Q: A leucine on a target helix sits where the antibody's heavy and light chains meet. The target is tRNA 2-thiouridine synthesizing protein D from Umboniibacter: MKFSLLISCAPQLSEMHHNALSFAQAVLDSGHTLESVFFWGEGTSTALKTSVSPRDEHDAATLWRDIAALGGTDLNVCIASATRRGILNKSEAKRHDLPDATVASGFNIVGLGALIEAELSADRVVRF

The starting Fv is: VH: QVQLVESGGGVVQPGGSLRLSCAASGFTFSKYPMHWVRQVPGKGLEWVAIIFSDGELKYYADSVQGRFTISRDNSKKTLFLRMNSLRAEDTAVYYCAKDSLEKGFADYWGQGTLVTVSS VL: DIQMTQSPSTLSASVGDRVTITCRASQGVDKYFAWYQQKPGKAPKLLIYKATSLESGVPSRFSGSGSGTEFTLTITSLQPEDFATYYCQQIANTVTFGQGTKVEIK

A model of the two together, with the target as the first chain:
Amino acid sequence: MKFSLLISCAPQLSEMHHNALSFAQAVLDSGHTLESVFFWGEGTSTALKTSVSPRDEHDAATLWRDIAALGGTDLNVCIASATRRGILNKSEAKRHDLPDATVASGFNIVGLGALIEAELSADRVVRF
Amino acid sequence: QVQLVESGGGVVQPGGSLRLSCAASGFTFSKYPMHWVRQVPGKGLEWVAIIFSDGELKYYADSVQGRFTISRDNSKKTLFLRMNSLRAEDTAVYYCAKDSLEKGFADYWGQGTLVTVSS
Amino acid sequence: DIQMTQSPSTLSASVGDRVTITCRASQGVDKYFAWYQQKPGKAPKLLIYKATSLESGVPSRFSGSGSGTEFTLTITSLQPEDFATYYCQQIANTVTFGQGTKVEIK
């Protein structure tokens, strides 16, 4: 069964984000496919390159990259939510006269067309 | 046969509110993203909003952000647009449109409902 | 948002003419691009999706070409039912339409 996740909660402020990580791992452990994880709203903070865990806790971006490496999973960030939160790829940074991208490694900034395609490809879409 | 029927349009004063409905039939409504698109009489098309299949993920055009709310009831196969703080520039024909799973673009449209905002 | 600029705004043509409509995007949109036809008093109708793919039931005299930022709709032999307004659309970031091209009878 092919799963995609929608994540609107911030990793530092919500137990639901931890639940999303646990669910993603369970999908893979059960032999299912995790096709994509889509971050939007407050969830986009997961992909901020400069995000740091102040309590020696694991960085959420690193945990998601580990899941993506294990499952071959796309980690996608909504461009509309990302731009409002200062999460930019190289192209968007250039458009705003900034010296460098702010999106974390392993995350792709995508538009509505890509989100529509992701919804088309999954058997189940689970929201956190 | 896919059908989309809009209703709820009418005349309203600036600052007023309206709720548009779109009754859907002929397809599995709960599987498809849905759009609202508007057209000022004699002018071009303007996208208003999208709502994804689960009813939670939503996006709005900047011109309506904070004033309009898109929603859906999958059990009743109905799409909604709640319009608050209406302005003269919101005067338009409002179309309901179904997104295509295979194409990624709106392949079926309703015939539209007219909203007139006038003082 | 990606701006979509169509040209020409209005085009006068005769039945049988070859018609070309151009759409330019302010940024690359790749295959996140479509063409629509709209007749007066009617809802828009999808003609071309993913820049070049013909929608089911659309006559083969319609074709789409282009990539990146420049796209073209071609009608190889204009028919009476083709007098309409044509819109391009991108969905690469948000959703935007071109201003439209009205094709009128000469």
């Amino acid at each position: 069964m092919k799963f995609s996740l929608l994540i609107s909660c911030a990793p530092q402020l919500s137990e639901m984000h931890h639940n999303a990580l646990s669910f993603a791992q369970a999908v893979l452990d059960s032999g299912h496919t995790l096709e994509s994880v889509f971050f939007w709203g407050e969830g986009t903070s997961t992909a901020l390159k400069t995000s740091v865990s102040p309590r020696d806790e694991h960085d959420a971006a690193t945990l998601w990259r580990d899941i993506a490496a294990l499952g071959g999973t796309d980690l996608n960030v909504c461009i509309a939510s990302a731009t409002r939160r200062g999460i930019l790829n190289k192209s968007e940074a250039k458009r705003h006269d900034l010296p460098d991208a702010t999106v974390a490694s392993g995350f792709n900034i995508v538009g509505l067309g890509a989100l529509i395609e992701a919804e088309l490809s999954a058997d189940r879409v689970v929201r956190f | 046969q896919v059908q989309l029927v809009e209703s709820g349009g009418g005349v309203v004063q600036p600052g007023g509110s309206l709720r548009l409905s779109c009754a859907a039939s002929g397809f599995t409504f709960s599987k498809y993203p849905m759009h609202w698109v508007r057209q000022v009489p004699g002018k071009g098309l303007e996208w208003v909003a999208i709502i994804f299949s689960d009813g939670e993920l939503k996006y709005y055009a900047d011109s309506v952000q904070g004033r309009f709310t898109i929603s859906r009831d999958n059990s009743k196969k109905t799409l909604f647009l709640r319009m608050n703080s209406l302005r003269a520039e919101d005067t338009a024909v409002y179309y309901c449109a179904k997104d295509s799973l295979e194409k990624g673009f709106a392949d079926y449209w309703g015939q539209g409902t007219l909203v007139t905002v006038s003082s | 948002d990606i701006q979509m600029t169509q040209s020409p705004s209005t085009l006068s043509a005769s039945v049988g003419d070859r018609v070309t409509i151009t759409c330019r995007a302010s940024q690359g949109v790749d295959k996140y691009f479509a063409w629509y036809q709209q007749k007066p008093g009617k809802a828009p109708k999808l003609l071309i999706y993913k820049a070049t793919s013909l929608e089911s039931g659309v006559p083969s005299r319609f074709s789409g070409s282009g990539s990146g930022t420049e796209f073209t709709l071609t009608i190889t032999s204009l028919q009476p039912e083709d007098f309409a307004t044509y819109y391009c659309q991108q969905i690469a970031n948000t959703v935007t339409f071109g201003q439209g091209t009205k094709v009128e009878i000469k």

How should I read the trials?

A: All structures and binding effects come from computation, not measurement. Numbering is sequential along each chain. Antibody residues are marked heavy or light; the rest are the target's.

Q: Trial 1 combines heavy I50L/Y59G/S100N with light Y32Q. What happens?

A: Heavy I50 touches L112 and I116; heavy Y59 touches C78, A80 and L112; heavy S100 grazes L120. Light Y32 lies against G113, A114 and E117, hydrogen-bonding to the last. Predicted binding is far weaker, with no reliable pose. Removing two aromatic rings probably costs packing.

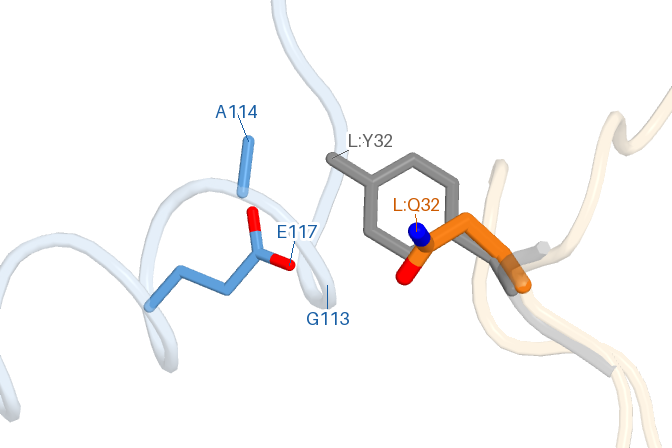
Light Y32Q overlaid on the parent pose near G113, A114 and E117, with the old side chain gray, the new orange and target residues blue. The close-ups each come from a single predicted structure, whose polar contacts are dashed; the text follows the consensus of the predictions, so the two can differ.

Q: And heavy Y59T with light Q27I/V95K?

A: Besides heavy Y59, this replaces light Q27 and V95, which brush R95 and L112 respectively. The variant is predicted to bind far worse, and its placement is uncertain. Threonine may be too small, or lysine unwelcome near L112.

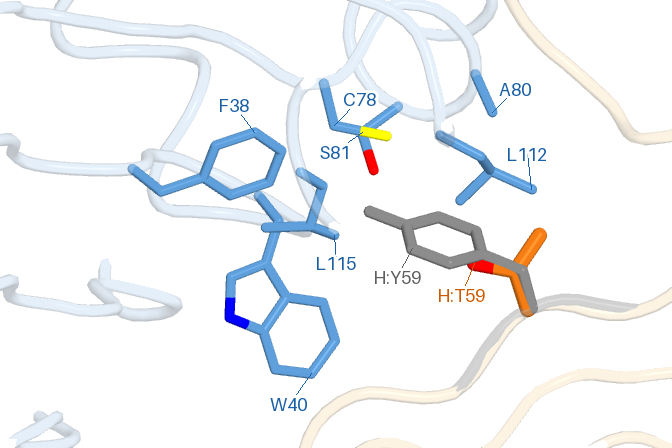
Heavy Y59T overlaid on the parent pose near C78, A80 and L112.

Q: What about heavy E102A with light I91P/N93I?

A: Heavy E102 skims L120. Light I91 and N93 form backbone hydrogen bonds with G113 and L112 respectively, and light N93 touches I79. The predicted effect is negative, without a dependable pose. Proline may distort the loop making those bonds.

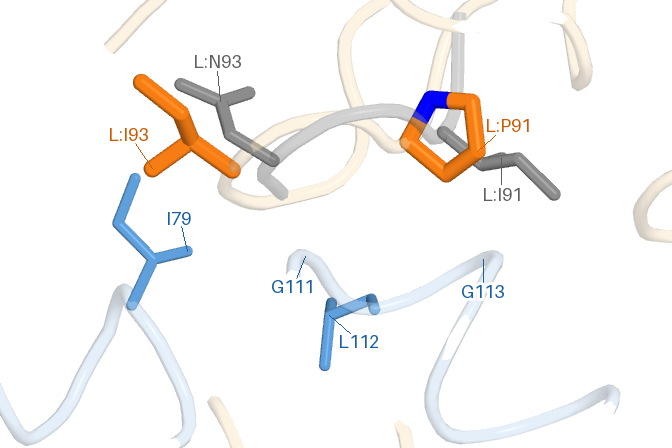
Light I91P/N93I near I79, L112 and G113.

Q: Light Y32F alone?

A: This removes the hydroxyl that bonds to E117. Predicted binding is about unchanged, so the parent sequence stays. The ring still covers G113 and A114, suggesting that bond is dispensable.

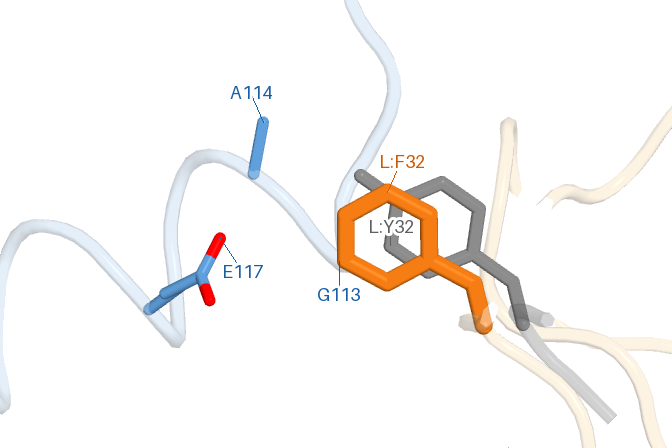
Light Y32F beside G113, A114 and E117.

Q: Light A92S?

A: The alanine hardly reaches G111 and L112. The predicted effect is neutral, and the edit is dropped. Serine stays equally peripheral.

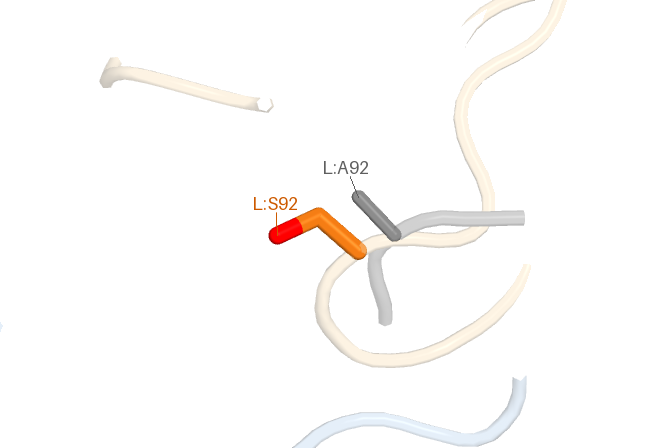
Light A92S, with no target residue close enough to draw.

Q: Heavy S100H?

A: The serine in CDR-H3 only grazes L120. The variant is predicted to bind better and becomes the parent sequence. Histidine also just grazes L120, so contacts don't explain the gain.

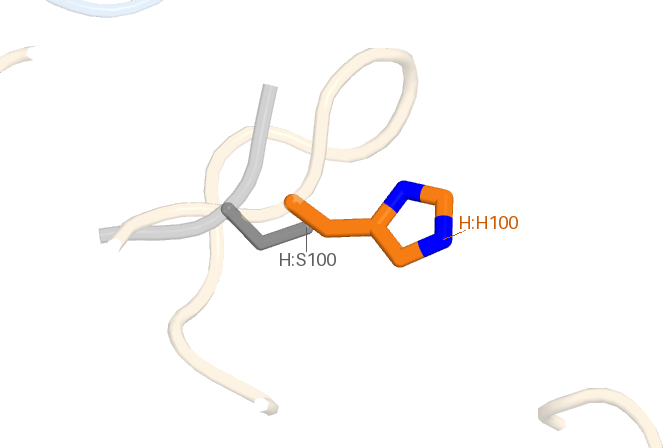
Heavy S100H, with no target residue within drawing range.

Q: What comes of heavy F52V/Y59N with light Y32G/V95M?

A: Heavy F52 spans L112, L115, I116 and E119; the other three touch the target as described earlier. This is expected to be a much weaker binder, with no trustworthy pose. Losing three rings likely strips away too much hydrophobic contact.

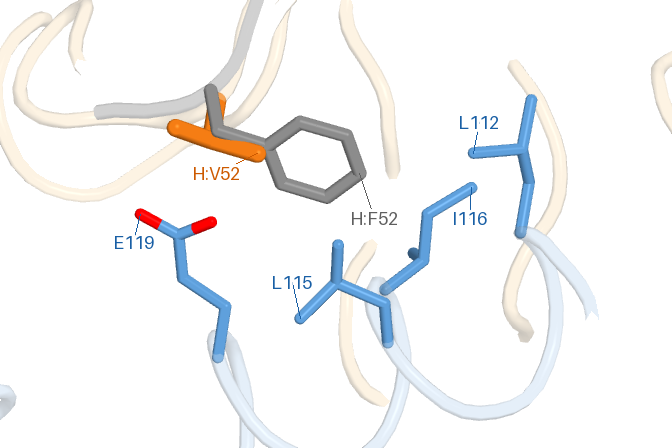
Heavy F52V overlaid on the parent pose near L112, L115, I116 and E119.

Q: And heavy P33R/Y59W with light Y32L/N93R?

A: Heavy P33 in CDR-H1 rests on E119 and L120, heavy Y59 on the C78 patch, light Y32 around G113, and light N93 on I79. Predicted binding is far stronger, giving a new parent sequence.

Heavy R33 touches I116 and forms a salt bridge with E119. Heavy W59 covers C78, I79, G111 and L112. Light L32 touches G113 and E117, light R93 pairs with E92 but approaches positive R95, and light A92 gains backbone bonds to L112 and G113. Charge pairing and the larger ring plausibly help, though their shares are unresolved.

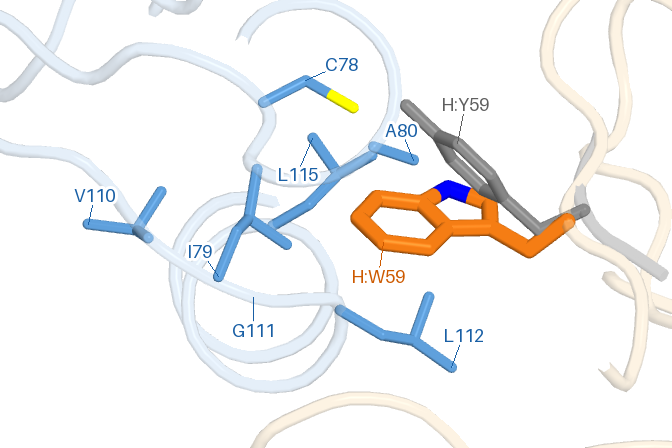
Heavy Y59W near C78, I79, G111 and L112.

Q: Heavy E56I/L57Q with light R93V?

A: In the parent sequence, heavy E56 and L57 touch W40, the leucine also meets L115, and light R93 lies near E92 and R95. The predicted effect is positive, and all three edits carry forward.

Heavy I56 contacts W40 and R127, heavy Q57 keeps the leucine's partners, and heavy W59 trades I79 for F38. Light V93 retains the backbone bond to L112. Shedding repulsion from R95 may help, despite the lost salt bridge.

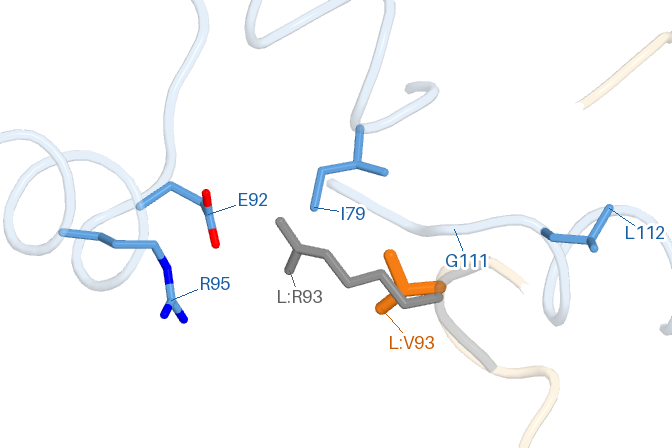
Light R93V near E92, R95 and L112.

Q: Heavy W59Y alone?

A: The tryptophan in CDR-H2 covers F38, C78, G111 and L112. The variant is far inferior by the score. Tyrosine keeps C78 and L112 and adds L115, but misses F38 and G111. This isolated edit suggests the patch needs tryptophan's broader face.

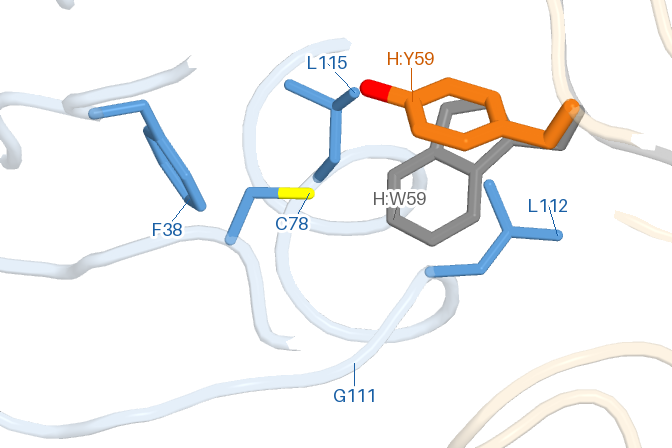
Heavy W59Y among F38, C78, G111, L112 and L115.

Q: What about heavy R33K with light I91N/A92I?

A: Heavy R33 contacts I116 and E119, while light I91 and A92 make backbone bonds around G113. The variant is expected to be a weaker binder. The salt bridge and backbone bonds survive, but heavy K33 and F52 lose I116, and light L32 loses its contacts. Looser packing may outweigh a new pairing of light K50 with E117.

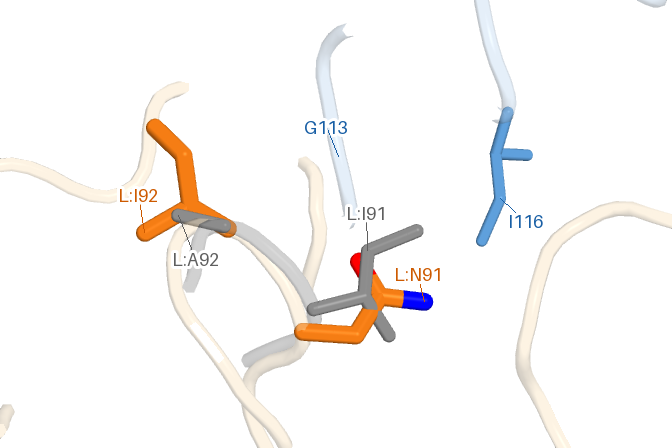
Light I91N/A92I near G113 and I116.

Q: Heavy Q57W/L101R/G104D with light T94R?

A: Heavy Q57 touches W40 and L115. Heavy L101 and G104 skim L120, the glycine also I116, and light T94 brushes L112. Predicted binding is much weaker, and the pose is unreliable. Crowding, or three new charges beside hydrophobic residues, could be responsible.

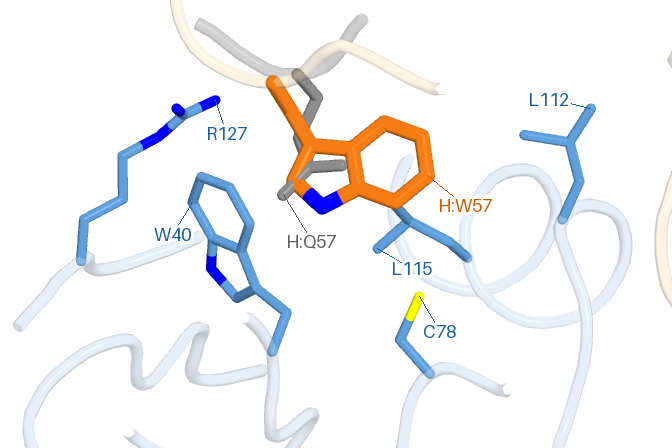
Heavy Q57W near W40, L115 and R127.

Q: Heavy I56D/W59M/L101F/E102G?

A: Heavy I56 meets W40 and R127, heavy W59 covers its patch, and heavy L101 and E102 graze L120. The predicted effect is strongly negative. Heavy D56 pairs with R127 and heavy F101 rests on L120, but heavy M59 reaches only W40 and L112. Losing tryptophan is again a likely cause.

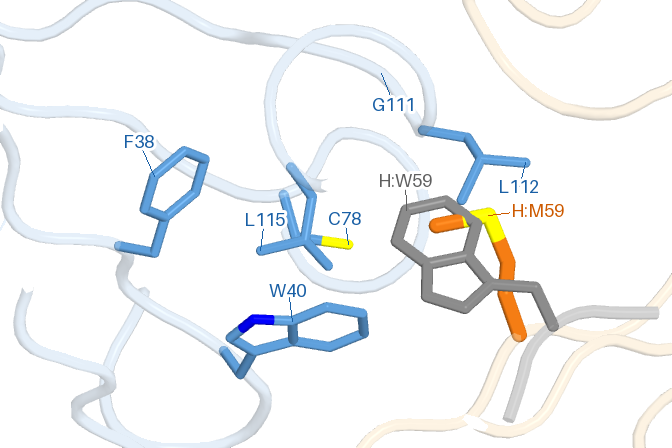
Heavy W59M near F38, W40, C78 and L112.

Q: And heavy R33I/I56E with light L32Y?

A: Heavy R33 pairs with E119, heavy I56 touches W40 and R127, and light L32 meets G113 and E117. The variant is predicted to bind far worse. Heavy I33 touches I116 and E119 without a salt bridge, heavy E56 loses W40, and heavy W59 loses F38 and G111. Light Y32's restored bond to E117 apparently cannot compensate.

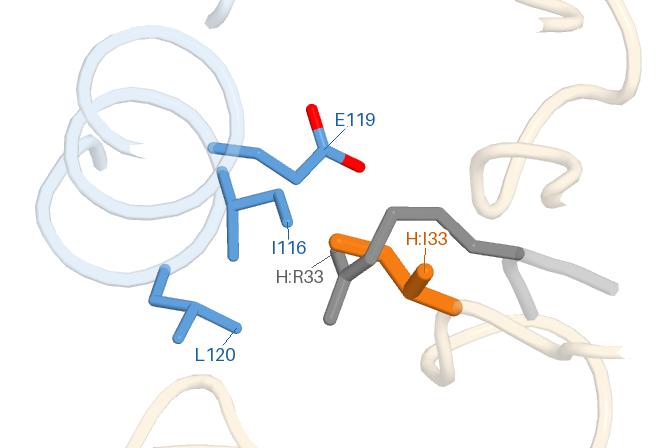
Heavy R33I beside I116, E119 and L120.

Q: Heavy R33H/D54S/L101I with light L32F?

A: Heavy R33 and D54 form salt bridges with E119 and R127 respectively, heavy L101 skims L120, and light L32 touches G113 and E117. By the score, this is far inferior. Heavy H33 keeps only I116, heavy S54 hydrogen-bonds to R127, and light A92 loses its backbone bonds. Losing both salt bridges probably outweighs added contact from heavy I101 and light F32.

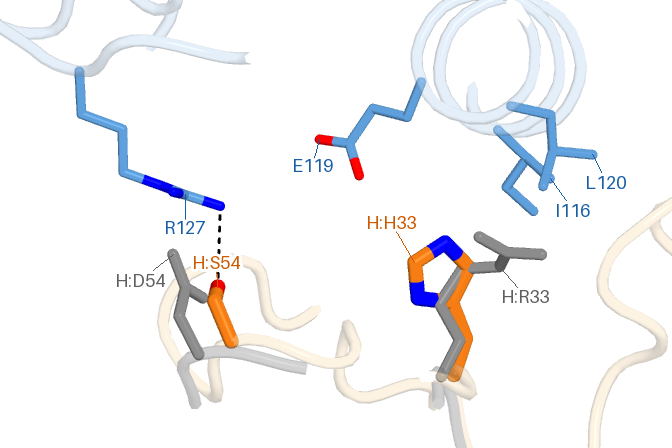
Heavy R33H/D54S near I116, E119 and R127.

Q: Which design comes out best?

A: Trial 9's, carrying heavy P33R/E56I/L57Q/Y59W/S100H and light Y32L/N93V. It is predicted to bind far better than the start, with a confidently modelled interface: VH: QVQLVESGGGVVQPGGSLRLSCAASGFTFSKYRMHWVRQVPGKGLEWVAIIFSDGIQKWYADSVQGRFTISRDNSKKTLFLRMNSLRAEDTAVYYCAKDHLEKGFADYWGQGTLVTVSS VL: DIQMTQSPSTLSASVGDRVTITCRASQGVDKLFAWYQQKPGKAPKLLIYKATSLESGVPSRFSGSGSGTEFTLTITSLQPEDFATYYCQQIAVTVTFGQGTKVEIK

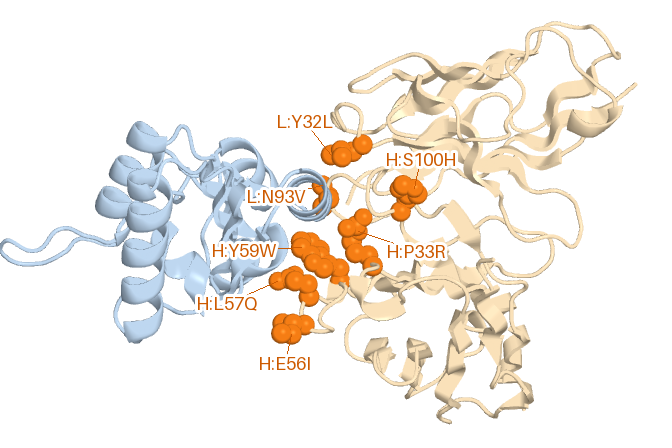
The final complex, with the target pale blue, the binder pale orange and changed side chains as orange spheres.

Q: What does this target want from a binder?

A: The predictions favor hydrophobic cover around L112, most clearly tryptophan at heavy 59, with heavy I50 and the ring of heavy F52 alongside. Light 91 to 93 supply backbone bonds to L112 and G113, and light 32 needs no hydroxyl.

On evidence from combined edits, they also favor arginine at heavy 33 for E119, aspartate at heavy 54 for R127, and isoleucine at heavy 56 against W40. They argue against shrinking heavy 59 and, more tentatively, against proline at light 91 or new charges beside L112 and L120.